How can a small protein grip a surface where greasy side chains sit among hydroxyl groups and charges of both signs? This site on a YbjN domain-containing protein from Cyanophyceae poses that problem: covering it displaces water, and buried polar groups need new partners. Every structure and binding outcome here is computed rather than measured.

Target sequence: MAVSSETTLDSSALSATAPLDYIDIIETVISSLADADSAQVSHTGSGTIWKFRYGQLEVFVQLTGSSEDDLFTVWAKVFPLSESTDATLLQRLLTLNWADTLEARFALYDDHITMVASRTVADLSAGEISRAITLVASIAATYAEGLPS

Starting minibinder, 66 residues: QLNIKQWNKLSDAEKADFKEAAKAIKKSGKEDLRTIFAALGILVKKHGNPELYPAGYQYIALKYSQ

Predicted complex (target, then binder):
Amino acid sequence: MAVSSETTLDSSALSATAPLDYIDIIETVISSLADADSAQVSHTGSGTIWKFRYGQLEVFVQLTGSSEDDLFTVWAKVFPLSESTDATLLQRLLTLNWADTLEARFALYDDHITMVASRTVADLSAGEISRAITLVASIAATYAEGLPS
Amino acid sequence: QLNIKQWNKLSDAEKADFKEAAKAIKKSGKEDLRTIFAALGILVKKHGNPELYPAGYQYIALKYSQ
Repeated sequence: MAVSSETTLDSSALSATAPLDYIDIIETVISSLADADSAQVSHTGSGTIWKFRYGQLEVFVQLTGSSEDDLFTVWAKVFPLSESTDATLLQRLLTLNWADTLEARFALYDDHITMVASRTVADLSAGEISRAITLVASIAATYAEGLPS
Repeated sequence: QLNIKQWNKLSDAEKADFKEAAKAIKKSGKEDLRTIFAALGILVKKHGNPELYPAGYQYIALKYSQ
């Protein structure tokens, strides 16, 4: 058997199963969006967190690992909760989650209205990474001064 | 503002498609996120280039603000 397994499995077949370099994709997308010199990365024992500035906002990306059950999360605080945060505003945010945020959503986090998109790493593609980061940053920037009347 | 560095990495075909998408979006009068990201998704699929989301969004957003 002429190491035909090597020839039969040709490098193209082996390359077809090569894992994506999620970190490289994330850093490429951040480089495209971030204000100059604003990007920072923290490595932890359980994953990586990026932070970058997009206009007046900070955007965060977290990747807990590369296994199927790991999490990919993007978020940005949009505006703080205040005395003006009433049930009417919250109802409008829930309506926007249905109508206008695609796979992202408004949520409550750390005393802020926060835009977030999250999912497991299973079947995560380069396009999905790029879309999620761009989407969260753009929605957060759009609503940074609050909801339009 | 348009990030010149990322724009310059795009191919001529990608740039032409963004310019057509920006014109179509402006002509439609619907410069909302759903419309913009639907157009960008088509371009990302066509060209196989995920960089089109951030570069294209910034280009379309800048064109719209003018």

Each trial mutates the baseline, the best binder so far. Target residues are identified as such, and all others belong to the binder.

Is predicted binding lost with Leu33Met, Gln58Asp and Tyr64Leu? Leu33, in helix 3, rests against target Ile139. In helix 4, Gln58 grazes target Ser32, Leu33 and Tyr54, while Tyr64 has no lasting contact.

Yes, predicted binding declines, and the baseline stays. The variant cannot be placed reliably on the target, so contacts cannot explain the loss.

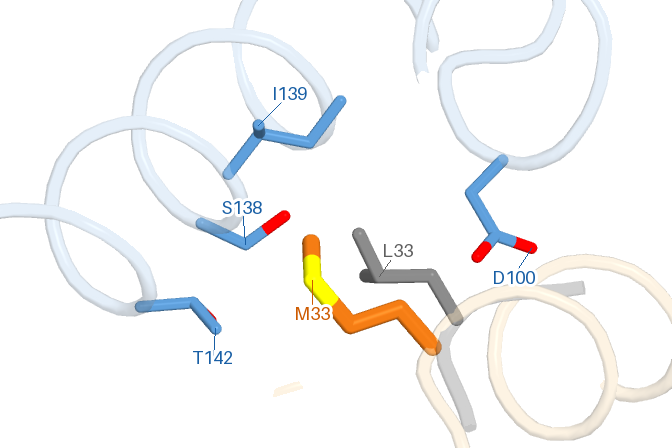
Leu33Met overlaid on the earlier pose near target Asp100 and Ile139, with the old side chain gray, the new one orange and target residues blue. Dashes in these pictures mark polar contacts in a single prediction; only those that persist from model to model count as bonds in the text.

What is the impact of Leu33Pro, Tyr53Arg and Tyr57Gln? Leu33 touches target Ile139. In helix 4, Tyr53 lies against target Ser130, Arg131 and Thr134, and Tyr57 against target Thr134 and Ser138.

Computed binding strength decreases, and the mutations are dropped. Again no reliable pose emerges. Proline may strain helix 3, and losing both aromatic rings may cost packing, but these effects cannot be separated.

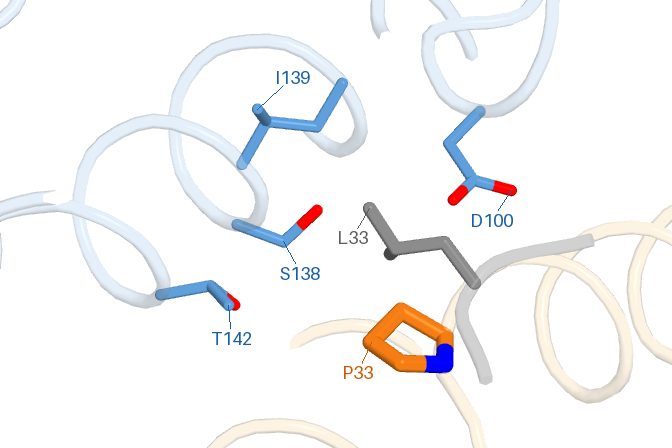
Leu33Pro overlaid on the earlier pose near target Ile139 and Thr142.

What's the verdict on Leu33His alone, which replaces the leucine beside target Ile139?

Favorable: much stronger predicted binding, making this the baseline. His33 still touches target Ile139, but now hydrogen bonds to target Asp100 through both backbone and side chain, and also to target Thr142. Its ring probably suits this mixed patch by combining packing with polar bonding. Elsewhere, Gln58 bonds to the backbone of target Ser32, and Asp32 approaches the like-charged target Asp100.

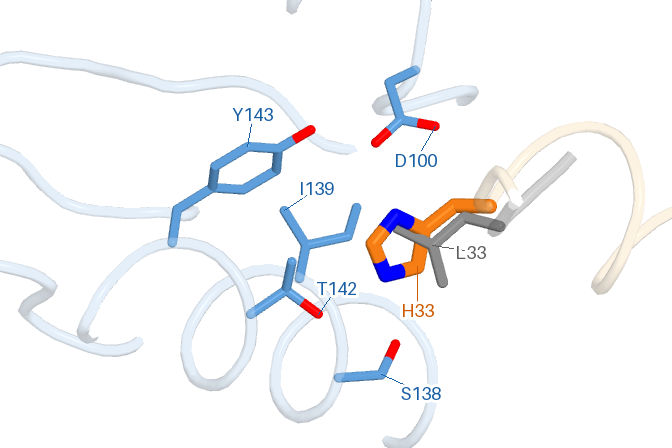
Leu33His with target Asp100, Ile139 and Thr142.

Is Gly41Asp, at a helix 3 position with no stable target contact, expected to increase affinity?

No; little change is expected, and the baseline stays. Asp41 forms a salt bridge with target Arg131, but the cost of stripping water from the charges may offset their attraction.

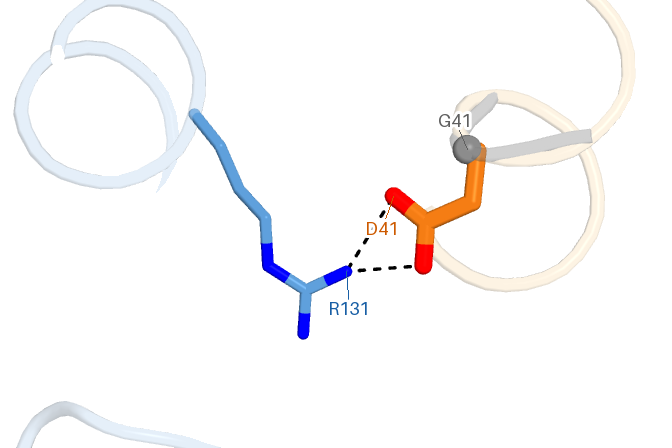
Gly41Asp with target Arg131.

Is the target predicted to be bound less tightly after His33Asn, which replaces the ring touching target Asp100, Ile139 and Thr142?

Yes, far less tightly as modelled, so histidine stays. Asn33 keeps a hydrogen bond to target Asp100 and contact with target Ile139, but loses its backbone bond and the link to target Thr142. The smaller amide seems unable to span the patch.

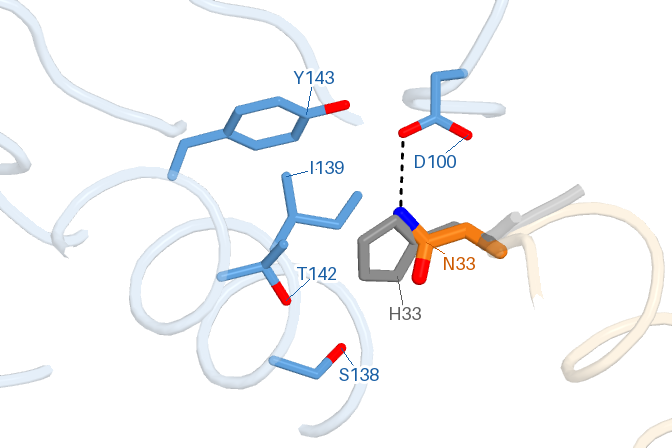
His33Asn with target Asp100, Ile139 and Thr142.

What would you expect if His33Tyr put a larger ring among those same target residues?

Expect much weaker binding; the baseline stays. Tyr33 hydrogen bonds to target Thr142 and the backbone of target Ser138, but leaves target Asp100, and Gln58 loses its bond. Asparagine and tyrosine each hold one side of the patch, suggesting that histidine has the geometry to reach both.

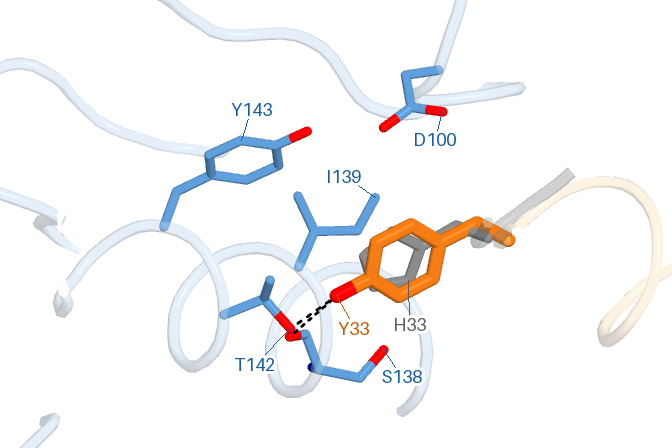
His33Tyr with target Asp100, Ser138 and Thr142.

Is predicted binding lost with Arg34Lys, Gly41Asp and Glu51Gly? Arg34, in helix 3, bonds to the backbones of target Trp98 and Ala99 and touches target Leu102. Gly41 has no steady partner. Glu51, in helix 4, touches target Thr28 and bonds to target Ser32.

No, predicted binding is roughly preserved, and the baseline stays. Lys34 keeps the bond to target Trp98 and adds one from its backbone to target Asp100. Asp41 pairs with target Arg131, while Gly51 loses the glutamate's contacts. The changes may all be mild, or they may cancel.

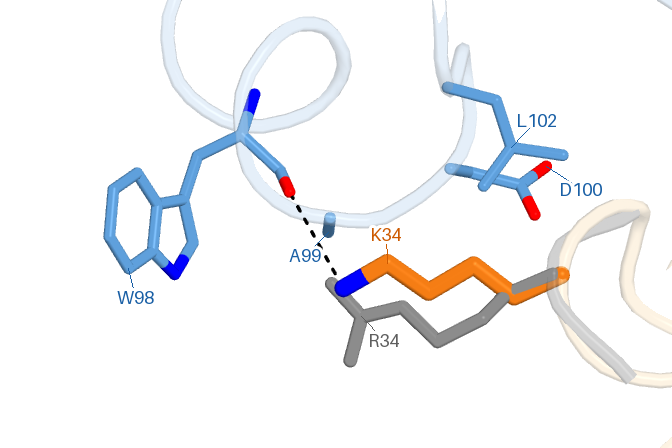
Arg34Lys with target Trp98, Ala99, Asp100 and Leu102.

How do Glu51Asn and Tyr53Phe affect computed binding strength? Glu51 meets target Thr28 and Ser32, while Tyr53 covers target Gly127, Ser130, Arg131 and Thr134.

Predicted strength decreases sharply, and neither is kept. Both new side chains merely brush the target, and Gln58 loses its bond. Since the previous trial tolerates losing Glu51, suspicion falls on the missing tyrosine hydroxyl, though neither mutation is isolated.

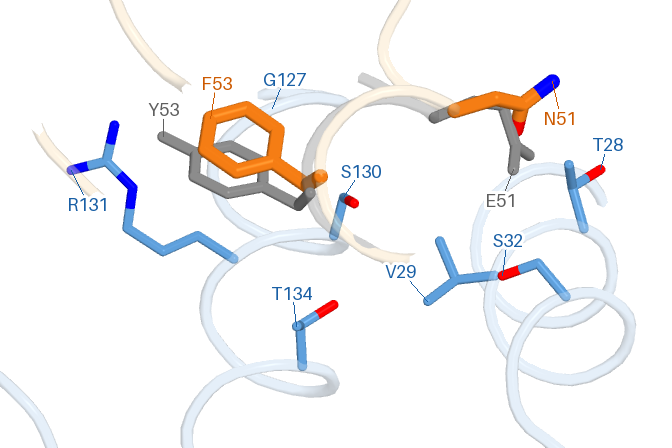
Tyr53Phe and Glu51Asn with target Thr28, Ser32, Ser130 and Arg131.

What's the verdict on Gly41Asp with Ala55Val? Neither Gly41 nor Ala55, in helix 4, touches the target consistently.

Favorable: much stronger predicted binding, and both enter the baseline. Asp41 pairs with target Arg131, Val55 grazes target Ser32, and Gln58 loses its bond. Gly41Asp alone changes little, so Val55 appears to matter, by itself or with Asp41. The contacts do not explain so large a gain.

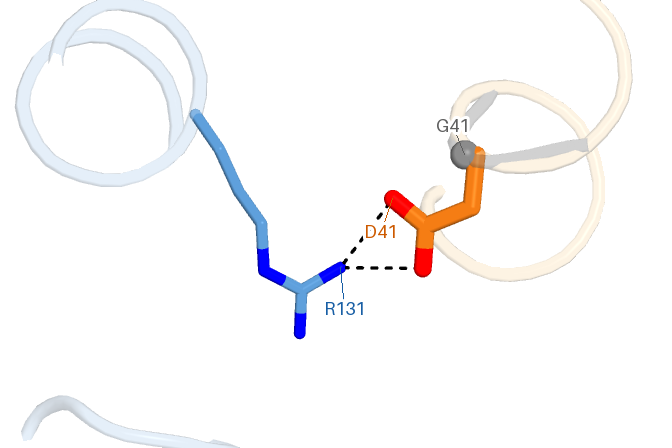
Gly41Asp beside target Arg131.

Are Pro50Phe, Tyr53Trp and Val55Asn, all in helix 4, expected to increase affinity? Pro50 sits against target Ala126 and Gly127, its backbone bonded to target Ser130. Tyr53 spans target Gly127 to Thr134, and Val55 skims target Ser32.

No; a large decrease is expected, and the baseline stays. Phe50 reaches target Ile25, Thr28 and Val29, while Trp53 bonds to the backbone of target Gly127 but leaves target Thr134. Asn55 remains peripheral. The Asp41 salt bridge and a bond from Asn3 to target Ser32 disappear, so the bulkier rings may be shifting the binder.

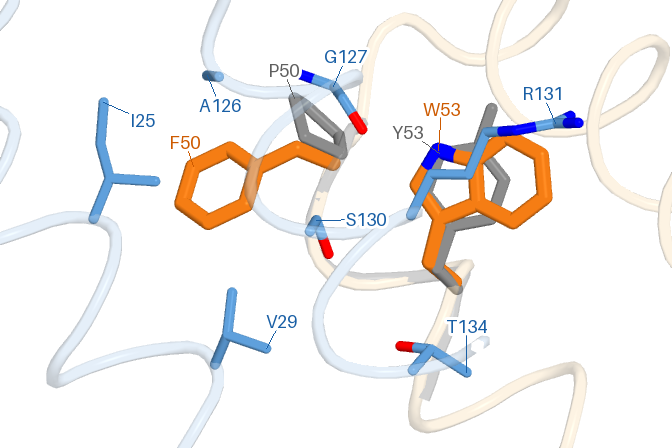
Pro50Phe and Tyr53Trp with target Ile25, Val29, Gly127 and Ser130.

Is the target predicted to be bound less tightly after His33Ser, Arg34Met and Pro54Tyr? His33 links target Asp100 and Thr142, Arg34 bonds to target Trp98, Ala99 and Asp100, and Pro54, in helix 4, touches target Ser32 and Leu33.

Yes, far less tightly by prediction, so none is kept. Ser33 bonds to the backbone of target Asp100 but misses target Thr142. Met34 packs without hydrogen bonding, Tyr54 adds contact with target Val29, and Glu51 leaves target Thr28. Lost polar bonds and crowding are both plausible causes.

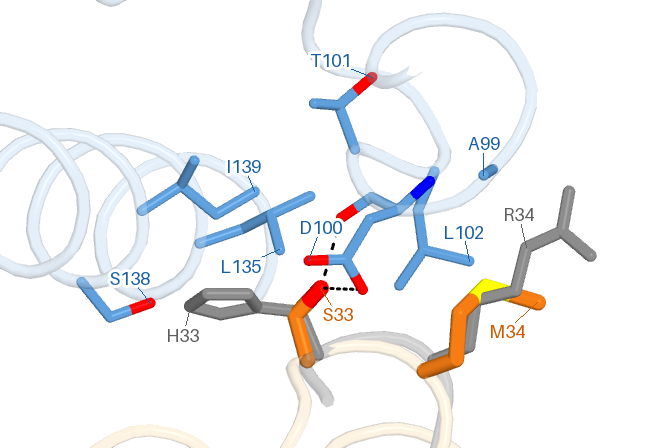
His33Ser and Arg34Met with target Ala99, Asp100, Leu102 and Ile139.

What would you expect from Gln6Tyr, Phe37Asn and Tyr57Leu? Gln6, in helix 1, touches target Ser32. Phe37, in helix 3, nestles among target Leu102, Arg131, Thr134 and Leu135, and Tyr57 meets target Thr134 and Ser138.

Expect much weaker binding; the baseline stays. Tyr6 touches target Ser31 and Ser32, and Leu57 keeps the tyrosine's partners, but Asn37 hardly reaches the target. His33 also loses its bonds to target Asp100. A small amide probably leaves the hydrophobic patch underfilled, though the other mutations may contribute.

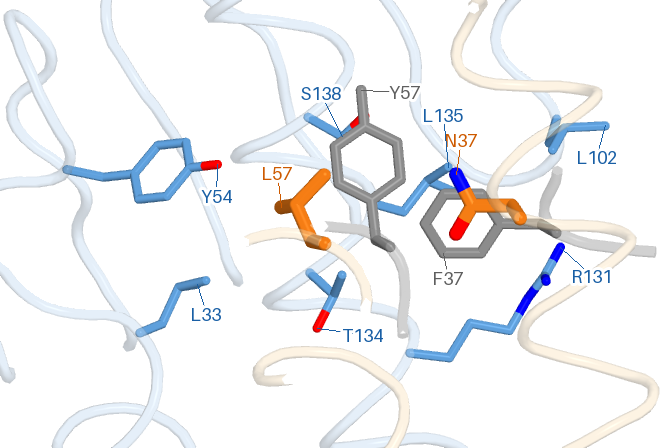
Phe37Asn and Tyr57Leu with target Leu102, Thr134, Leu135 and Ser138.

Is predicted binding lost with Gln6Ala, Phe18Leu and Lys27Ala? Gln6 rests on target Ser32, while the other two, in helix 2, make no regular contact.

No, predicted binding is gained, and all three join the baseline. Ala6 only skims target Ser32, and Leu18 and Ala27 stay off the interface. Asn3 gains a hydrogen bond to target Ser31, and Glu51 and Gln58 gain bonds to target Ser32. A smaller residue 6 may let these neighbors settle, but no single mutation can be credited.

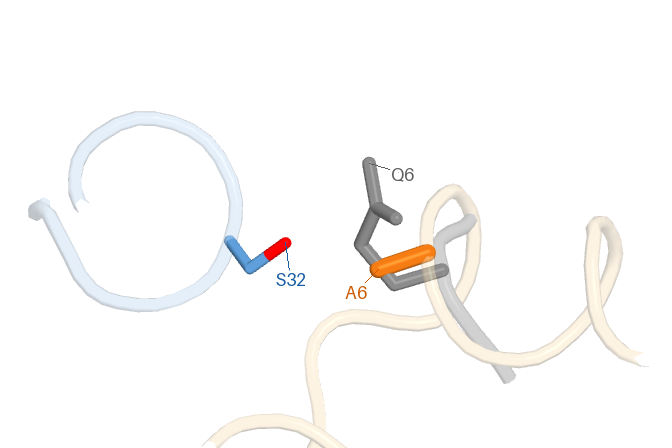
Gln6Ala with target Ser32.

What is the impact of Pro50Ala, which removes the ring lying against target Ala126 and Gly127?

Computed binding strength is essentially unaffected, and proline stays. Ala50 loses target Gly127 but retains target Ala126 and its own backbone bond to target Ser130, which apparently suffice.

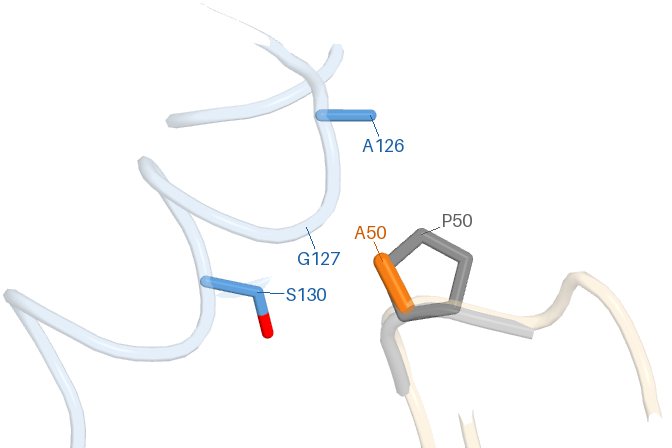
Pro50Ala with target Ala126, Gly127 and Ser130.

What's the verdict on Arg34Val with Phe37Tyr? Arg34 now lies along target Ala99, Asp100 and Leu102, and Phe37 among target Leu102, Arg131, Thr134 and Leu135.

Unfavorable: weaker predicted binding, so the baseline stays. Val34 retains only target Leu102. Tyr37 hydrogen bonds to target Ser138 and the backbones of target Thr134 and Leu135, but leaves target Arg131. The new bonds may not repay burying a hydroxyl, or the shorter valine may be responsible.

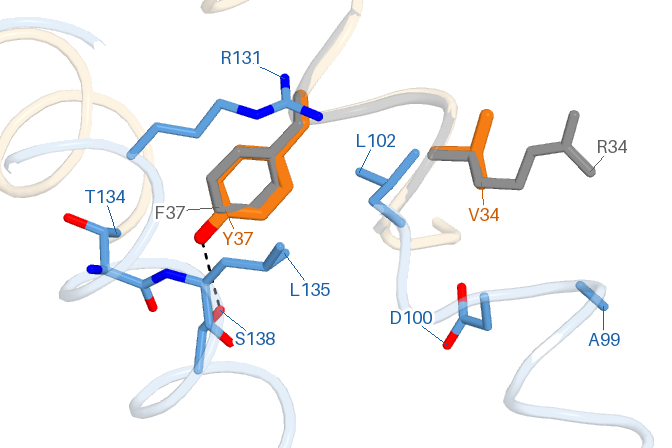
Phe37Tyr and Arg34Val with target Ala99, Leu102, Leu135 and Ser138.

Are Asp32Asn, His33Leu and Tyr53Phe expected to increase affinity? Asp32, in a loop, sits near target Asp100, to which His33 bonds. Tyr53 covers target Gly127, Ser130 and Arg131.

No; a large decrease is expected, and none is kept. Asn32 removes the like-charge pairing, and Phe53 trades target Gly127 for target Thr134. The binder's Leu33 touches target Leu102, Leu135 and Ile139, but neither it nor Arg34 bonds to target Asp100. Given the isolated effect of Leu33His, reversing it probably explains much of the loss.

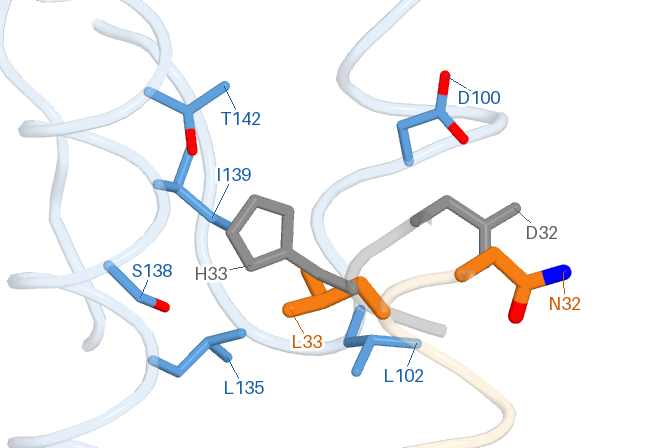
His33Leu and Asp32Asn with target Asp100, Leu102, Leu135 and Ile139.

The best design overall carries Gln6Ala, Phe18Leu, Lys27Ala, Leu33His, Gly41Asp and Ala55Val, and is predicted to bind far better than the start.

Its sequence: QLNIKAWNKLSDAEKADLKEAAKAIKASGKEDHRTIFAALDILVKKHGNPELYPVGYQYIALKYSQ

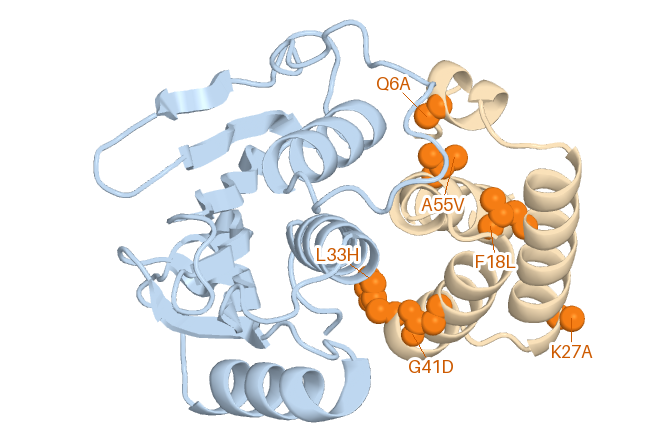
The final complex, with the target pale blue, the binder pale orange and side chains that differ from the start as orange spheres.

What does this target want from a binder? The predictions most clearly favor histidine at position 33, bonding to target Asp100 while reaching target Ile139 and Thr142. Combined mutations suggest a long, positive side chain at 34, phenylalanine at 37 against the target's leucines, and tyrosine at 53. Aspartate at 41 is favored in company with valine at 55. Position 50 accepts compact proline or alanine, while Pro54, Tyr57 and the hydrogen bonds around target Ser32 complete the interface. The predictions argue against replacing His33 and, less certainly, against a small polar residue at 37 or bulkier rings at 50 and 53, even when those rings make new contacts.